Researcher: The target is a DUF551 domain-containing protein from Morganellaceae, and the binder is an antibody Fv.

Target: MSQWIKYSEQKPEKEGVYLWRMDSKTVDGEKVIARKRMRTRGAGHQSVLSPEFDYWDGYKLHVPEGLEWMEDDKTKPEIDFTGCDDISKCPFCQKTPLLHAYSPFVLPSPRGLNTFNLKCCAWNGSPTYNDPRELIKRWNNAVSK

Starting binder: VH: QVQLQESGPGLVKPSETLSLTCTVSGFSGIPNLLHWVRQAPGKGLEWLGVILGKGLTDYNTPFTSRLTISVDTSKNQFSLKLSSVTAADTAVYYCARASGNTLEHWGQGTLVTVSS VL: EIVLTQSPDFQSVTPKEKVTITCRASQSVSSNLHWYQQKPDQSPKLLIKHASTLVSGIPSRFSGSGSGTDFTLTINSLEAEDAATYYCQQSYDSPWTFGQGTKLEIK

The two are predicted to dock like this:
């Protein structure tokens, strides 16, 4: 049985795609999971094996706090969309908004593994949620009768 | 007929919080999609943010740390609070109700001056 | 952030002439580009939505065209009451942004 490994204790030793997990910044007690690569990058005058979502501040590489990983489990999705099925239709166009995932952009500081927004005719918010279930909950409440 | 009216203090001291209310009248049966836009004297239009229905918000990047948009659905009143203001926040503030992704209904605007 | 650049910044025009204002987006906004008119001391007024759709109640001398990154607002046979500042605005992506404005004056 595969187990989650704390990145602070042990790092992947090879390039490749791994499963990554961290605490949700938006829903206490929940985890966010993403499939992301370890790849070799430049860091100052060295080549370093690091996750593709790292942040280089000019002196040190950073990863999200509390980051965990495991070998790629082909049975797990690239992004955990459990509980993301019930998105209320947009009241303006009557279509279900698209749930869009974004890779973190690090400037000015590390973000989560992914951020999310909903997109439809009337709404294309900033991708500020790192847990899509919280975003959907807020959308459903906002458009409820 | 949808109508929008901004209200609030016209003068705010530096470092304090700018607080405005937009009252929406004319029921449409569709959740309100309410935007705030401002315009500094002699300058162009600047989008501040949006609130949908019962409180889903999105803010322009420079304002994410000091802007709050909220709603009291029982009164159809929308609020804007901008903290830590400076002279650069002096502007006419508009609320506007969107029809989908277009700003079709605008209030008359209210000038807020930030001065000692 | 999507930057909208209008041209010209200012134009002094004779009544009954054709006026063309352009708006260029820093990246594609598809057809999610809208045009507003703002007269002195007034709120903006929507003229054209989705690049080319004339808003009900707006005179037919106003028209819009374009898609992607290049858009044009046209006033065929300018009237005196068209003296105003005109803004393009994109709603394709957050944050919503406006062009810097084009001020039209009557000679």
């Amino acid at each position: 049985m595969s187990q989650w490994i704390k990145y602070s204790e042990q790092k992947p030793e090879k390039e490749g795609v791994y499963l990554w997990r961290m605490d949700s910044k938006t829903v206490d007690g929940e985890k966010v999971i993403a499939r992301k690569r370890m790849r070799t990058r430049g860091a100052g005058h060295q080549s370093v094996l690091s996750p593709e979502f790292d942040y280089w501040d000019g002196y040190k590489l950073h990863v999200p706090e509390g980051l965990e990983w495991m070998e790629d489990d082909k049975t797990k999705p690239e992004i955990d969309f459990t509980g993301c099925d019930d998105i209320s239709k947009c009241p303006f166009c009557q279509k279900t908004p698209l749930l869009h995932a974004y890779s973190p952009f690090v400037l000015p500081s590390p973000r989560g593994l992914n951020t999310f927004n909903l997109k439809c005719c009337a709404w294309n918010g900033s991708p500020t949620y790192n847990d899509p279930r919280e975003l959907i909950k807020r959308w459903n409440n906002a458009v409820s009768k | 007929q949808v109508q929008l009216q901004e209200s609030g203090p016209g003068l705010v001291k530096p470092s304090e919080t700018l607080s405005l209310t937009c009252t929406v009248s004319g029921f449409s049966g569709i959740p309100n999609l309410l935007h705030w836009v401002r315009q500094a004297p002699g300058k162009g239009l600047e989008w501040l943010g949006v609130i949908l229905g019962k409180g889903l918000t999105d803010y322009n990047t420079p304002f994410t740390s000091r802007l709050t948009i909220s709603v009291d659905t029982s009164k159809n009143q929308f609020s804007l609070k901008l903290s830590s203001v400076t002279a650069a926040d002096t502007a006419v503030y508009y609320c506007a109700r969107a029809s989908g992704n277009t700003l079709e209904h605008w209030g008359q605007g209210t000038l807020v001056t930030v001065s000692s | 952030e999507i930057v909208l650049t209008q041209s010209p910044d200012f134009q002094s025009v004779t009544p009954k002439e054709k006026v063309t204002i352009t708006c260029r987006a820093s990246q594609s906004v598809s057809s999610n580009l809208h045009w507003y008119q703002q007269k002195p001391d007034q709120s903006p007024k929507l003229l054209i939505k989705h690049a080319s759709t004339l808003v009900s109640g707006i005179p037919s001398r106003f028209s819009g065209s374009g898609s992607g990154t290049d858009f044009t607002l046209t006033i065929n046979s300018l009237e005196a009451e068209d003296a105003a500042t005109y803004y393009c605005q994109q709603s394709y992506d957050s944050p919503w942004t406006f062009g810097q404005g084009t001020k039209l004056e009557i000679k």

Where is the site?

Modeller: It spans target loops around Phe92 and Trp123, a helix from Arg138 to Val143, and the tail, Ser144 and Lys145. Numbering is sequential along each chain; binder residues are marked heavy or light, and the rest are the target's. All structures and outcomes here are computed predictions, unverified by measurement.

Researcher: Heavy Thr57 grazes Trp123, heavy Ala98 grazes Phe92, and light Ser94 meets Gly125 and hydrogen-bonds to Ser126. How would heavy Thr57Asn + heavy Ala98Ile + light Ser94Asp change engagement?

Modeller: It greatly weakens predicted engagement. No reliable pose emerges to show which change is responsible. The start remains our reference, the best design so far.

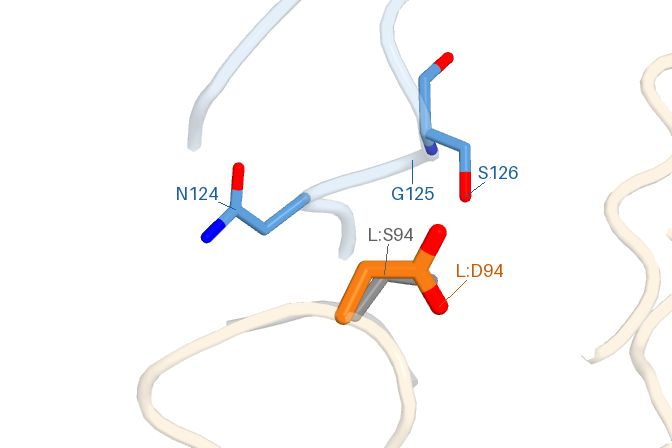
Light Ser94Asp is overlaid on the reference pose, with the old side chain gray, the new orange, and target Asn124 to Ser126 blue. These views use one predicted model apiece and draw its polar contacts as dashes; only those that persist from model to model count as bonds in the text.

Researcher: Heavy Ile30, in CDR-H1, rests on Phe92. Before I order heavy Ile30Phe, does it hurt binding?

Modeller: No, it is predicted to help, and becomes the reference. The ring lies against Val143, Ser144 and Lys145, while heavy Pro31 shifts from Val143 to Phe92 and heavy Lys54 gains a hydrogen bond to the Ser144 backbone. The larger side chain may help hold the target's tail.

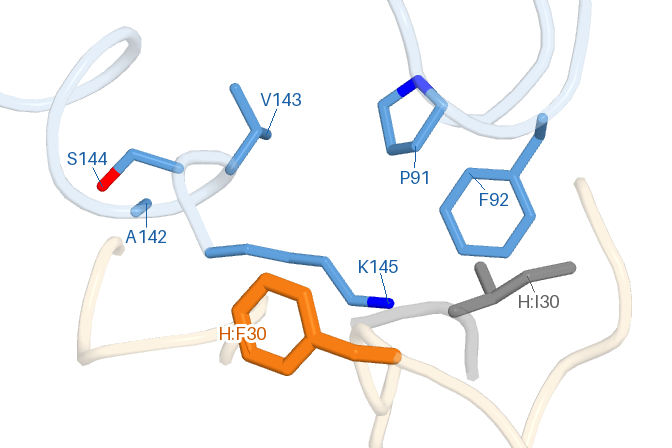
Heavy Ile30Phe is shown with target Phe92 and Val143 to Lys145.

Researcher: Heavy Pro31 touches Pro91 and Phe92. Heavy Asp58 contacts Trp123 and hydrogen-bonds to Ser126, which heavy Tyr59 brushes. Might heavy Pro31Arg + Asp58Asn + Tyr59Arg bind more poorly?

Modeller: Yes, far poorer binding is expected, with no dependable pose. Lost proline packing or disturbed bonds to Ser126 could each contribute.

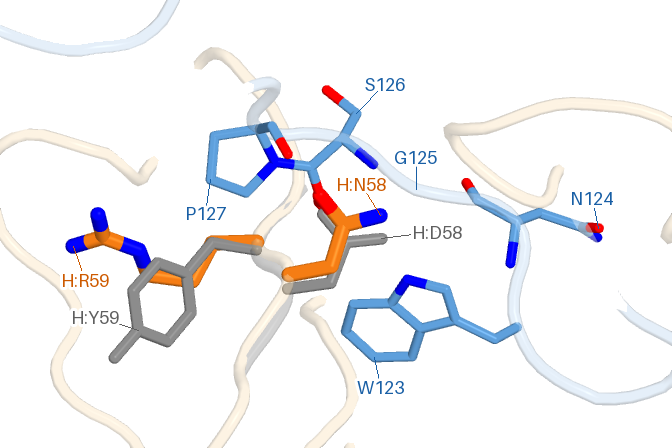
Heavy Asp58Asn + Tyr59Arg appears with target Trp123 to Pro127.

Researcher: In CDR-H2, heavy Lys54 hydrogen-bonds to Ala142, Ser144 and Lys145, and heavy Leu56 lies against Trp123 and Trp139. Will heavy Lys54Arg + Leu56Glu engage more strongly?

Modeller: No, much less strongly in the prediction, and the pose is uncertain. A carboxylate probably suits those tryptophans poorly, though the arginine may also matter.

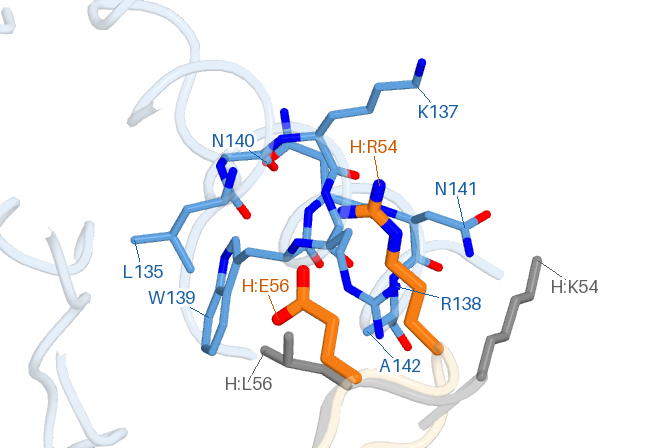
Heavy Lys54Arg + Leu56Glu is overlaid on the reference pose beside target Leu135 to Ala142.

Researcher: Heavy Phe30 covers the tail, heavy Asn101 skims Cys121 and Ala122, and light Asp93 hydrogen-bonds to Asn124. Does heavy Phe30Lys + heavy Asn101Ser + light Asp93Ser bind better or worse than the reference?

Modeller: Neither; predicted binding is about the same, so the reference stays. Heavy Lys30 moves to Phe92, and light Ser93 lacks the Asn124 bond. The contacts don't explain why these losses cost so little.

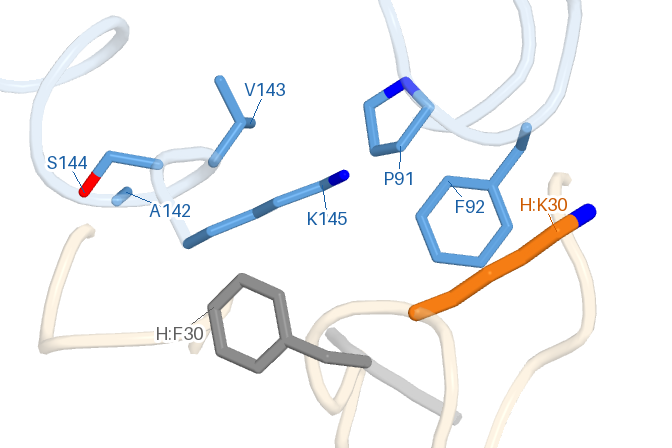
Heavy Phe30Lys is shown with target Phe92 and Val143 to Lys145.

Researcher: In CDR-L3, the light Tyr92 backbone hydrogen-bonds to Asn124, and light Ser94 to Ser126. How would light Tyr92Asn + Ser94His change engagement?

Modeller: It strengthens modelled engagement, and both changes carry forward. Light Asn92 keeps the backbone bond, while light His94 fits against Trp123, Asn124 and Gly125 and adds a backbone bond to Asn124. The broader ring plausibly helps, but this trial doesn't isolate it.

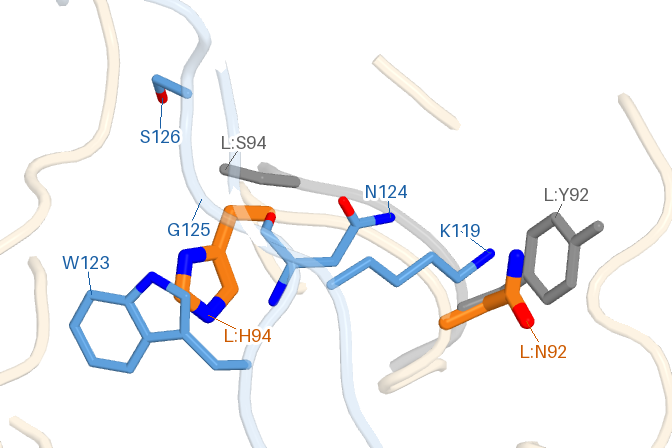
Light Tyr92Asn + Ser94His appears with target Trp123 to Ser126.

Researcher: Heavy Leu56 still contacts Trp123 and Trp139. Before I order heavy Leu56Val, does it hurt binding?

Modeller: Yes, predicted binding suffers badly, leaving no reliable pose. Valine is hydrophobic too, but shorter and branched nearer the backbone, so reach and shape probably matter here.

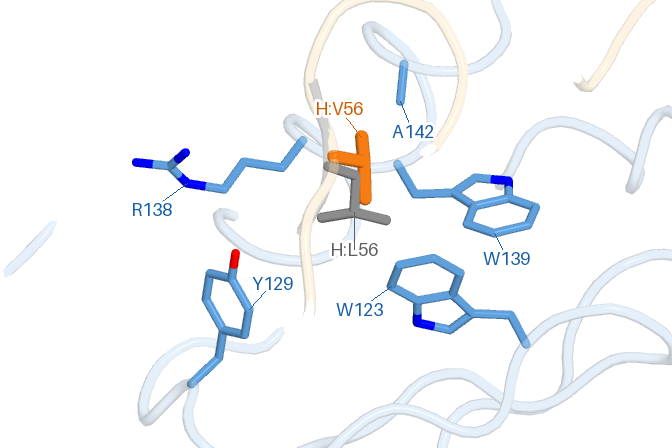
Heavy Leu56Val is overlaid on the reference pose near target Trp123, Arg138 and Trp139.

Researcher: Heavy Ser99, in CDR-H3, makes no lasting contact. Might heavy Ser99Asn bind more poorly?

Modeller: No, similar binding is expected, and the reference stays. The asparagine only brushes Phe92, apparently too lightly to matter.

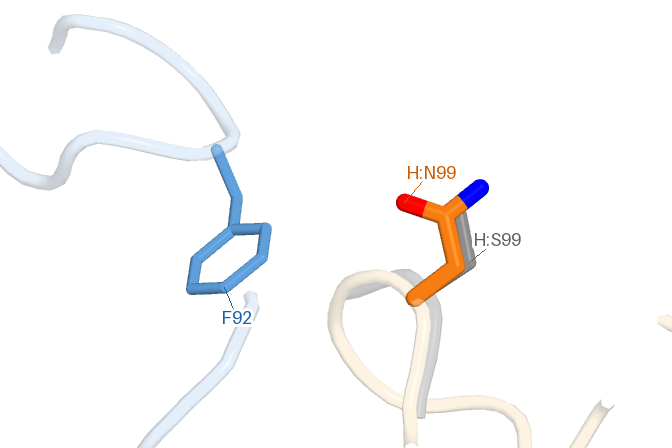
Heavy Ser99Asn is shown with target Phe92.

Researcher: Next to it, heavy Gly100 skims Phe92, Cys121 and Ala122. Will heavy Ser99Asn + Gly100Met engage more strongly?

Modeller: No, about as strongly by prediction, so the pair is set aside. Heavy Met100 settles against Phe92 and Cys121, but that added contact brings no clear gain.

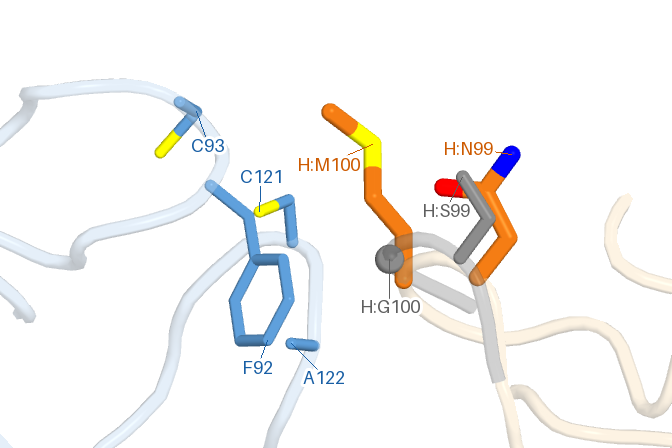
Heavy Ser99Asn + Gly100Met appears with target Phe92, Cys93, Cys121 and Ala122.

Researcher: Heavy Leu33 bridges Phe92 and Trp123, and light His94 lines Trp123 to Gly125. Does heavy Leu33Val + light His94Ser bind better or worse than the reference?

Modeller: Worse; computed binding drops sharply, with no trustworthy pose. Both side chains shrink, so either could loosen the packing around Trp123.

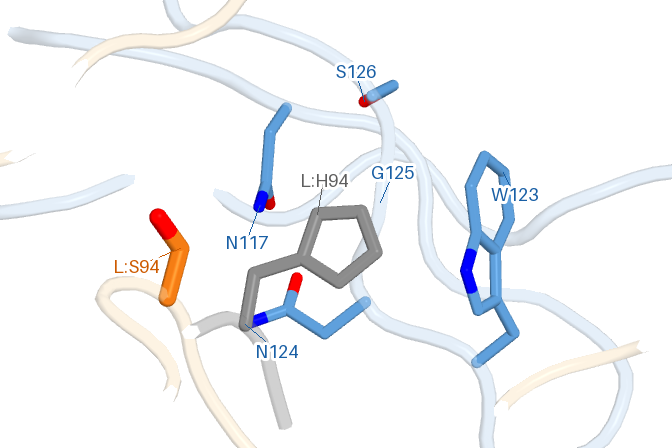
Light His94Ser is shown with target Trp123 to Ser126.

Researcher: With heavy Phe30 on the tail and light His94 on the Trp123 loop, how would heavy Phe30Thr + light His94Val change engagement?

Modeller: It weakens predicted engagement. Heavy Thr30 sits on Phe92 instead, and light Val94 retains only Asn124, without the backbone bond. Either loss may contribute.

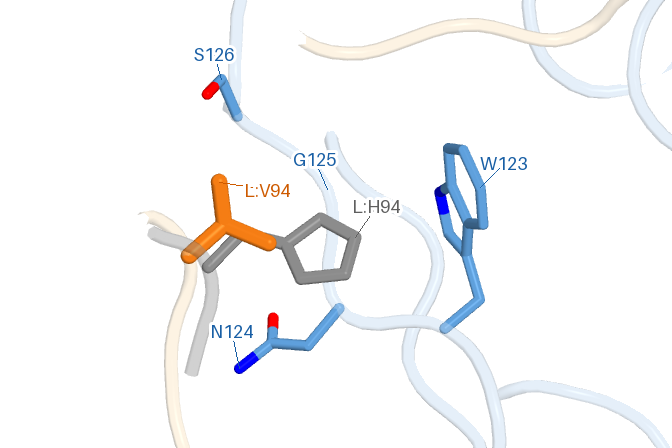
Light His94Val appears with target Trp123 to Ser126.

Researcher: Heavy Leu52 touches Trp123, Trp139 and Val143, sharing the tryptophans with heavy Leu56 and the valine with heavy Phe30. Before I order heavy Phe30Asn + Leu52Val + Leu56Val, does it hurt binding?

Modeller: Yes, modelled binding suffers greatly, and no pose is convincing. Heavy Leu56Val is damaging alone and could suffice, so we learn little about the other changes.

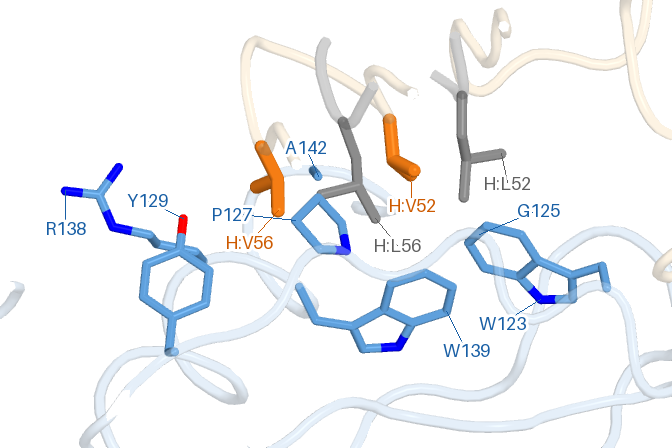
Heavy Leu52Val + Leu56Val is shown with target Trp123, Trp139 and Ala142.

Researcher: Heavy Ser99 and heavy Thr102 lack steady contacts, while heavy Gly100 skims Phe92, Cys121 and Ala122. Might heavy Ser99Asn + Gly100Met + Thr102Ile bind more poorly?

Modeller: No, it is expected to bind better, and becomes the reference. Heavy Met100 contacts Phe92, Cys93 and Cys121, and heavy Leu33 picks up Ala122. Only heavy Thr102Ile separates this from the neutral pair, yet the isoleucine has no steady target contact. It may act indirectly by shaping the loop.

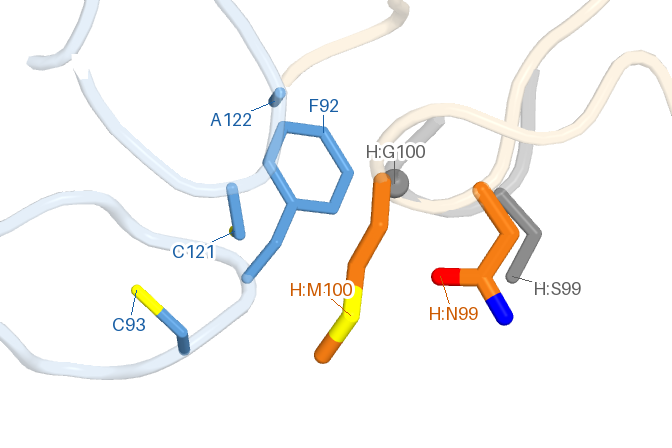
Heavy Ser99Asn + Gly100Met is drawn with target Phe92, Cys93, Cys121 and Ala122.

Researcher: Heavy Gly53 just reaches Ala142. Will heavy Gly53Met engage more strongly?

Modeller: No, far less strongly by prediction, with no settled pose. There may be no room for a side chain, or the loop may need glycine's backbone freedom.

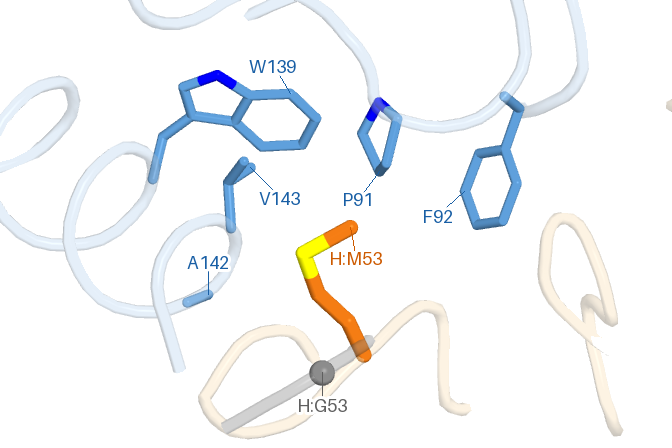
Heavy Gly53Met appears with target Trp139, Ala142 and Val143.

Researcher: Heavy Phe30 covers the tail, and heavy Thr57 grazes Trp123. Does heavy Phe30Glu + Thr57Leu bind better or worse than the reference?

Modeller: Worse; predicted binding drops. Heavy Glu30 turns to Phe92, and heavy Leu57 still only grazes Trp123. Lost tail packing may contribute, but the lysine variant tolerates that loss, so charge or the accompanying changes could matter too.

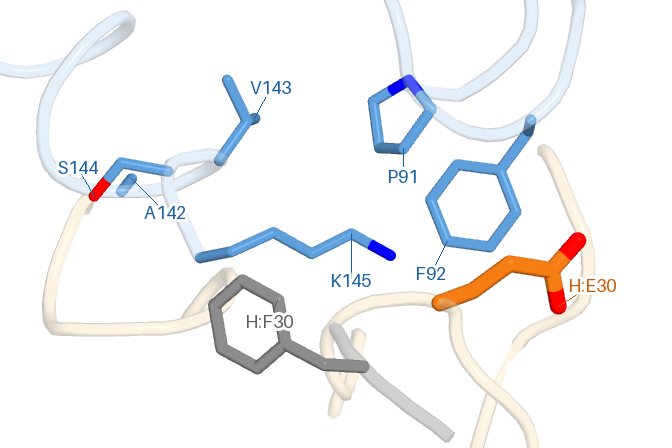
Heavy Phe30Glu is shown with target Phe92 and Val143 to Lys145.

Researcher: Which design is best overall?

Modeller: The one carrying heavy Ile30Phe + Ser99Asn + Gly100Met + Thr102Ile and light Tyr92Asn + Ser94His. It is predicted to bind far better than the start, with moderate confidence in its interface.

Final binder: VH: QVQLQESGPGLVKPSETLSLTCTVSGFSGFPNLLHWVRQAPGKGLEWLGVILGKGLTDYNTPFTSRLTISVDTSKNQFSLKLSSVTAADTAVYYCARANMNILEHWGQGTLVTVSS VL: EIVLTQSPDFQSVTPKEKVTITCRASQSVSSNLHWYQQKPDQSPKLLIKHASTLVSGIPSRFSGSGSGTDFTLTINSLEAEDAATYYCQQSNDHPWTFGQGTKLEIK

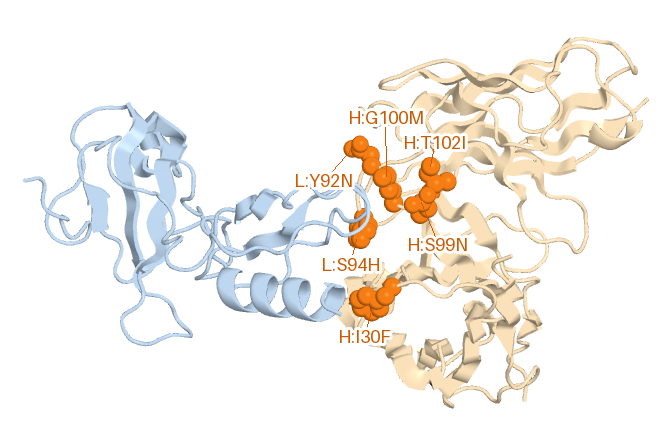
The final complex shows the target in pale blue, the binder in pale orange, and side chains changed from the start as orange spheres.

Researcher: What does this target want from a binder?

Modeller: The predictions favor hydrophobic cover for Phe92, Trp123 and Trp139, supplied by heavy Pro31, Leu33, Val50, Leu52 and Leu56. Around that core, they keep hydrogen bonds from heavy Lys54 to the tail, heavy Asp58 to Ser126, and CDR-L3 to Asn124. They also favor phenylalanine at heavy 30, light His94 alongside light Asn92, and heavy Met100 when accompanied by heavy Asn99 and Ile102.

They argue most directly against shortening heavy Leu56 or adding bulk at heavy Gly53. Smaller side chains at heavy 33 or light 94, and new charges at heavy 31 or 56, also look unfavorable, though that evidence comes only from combined changes.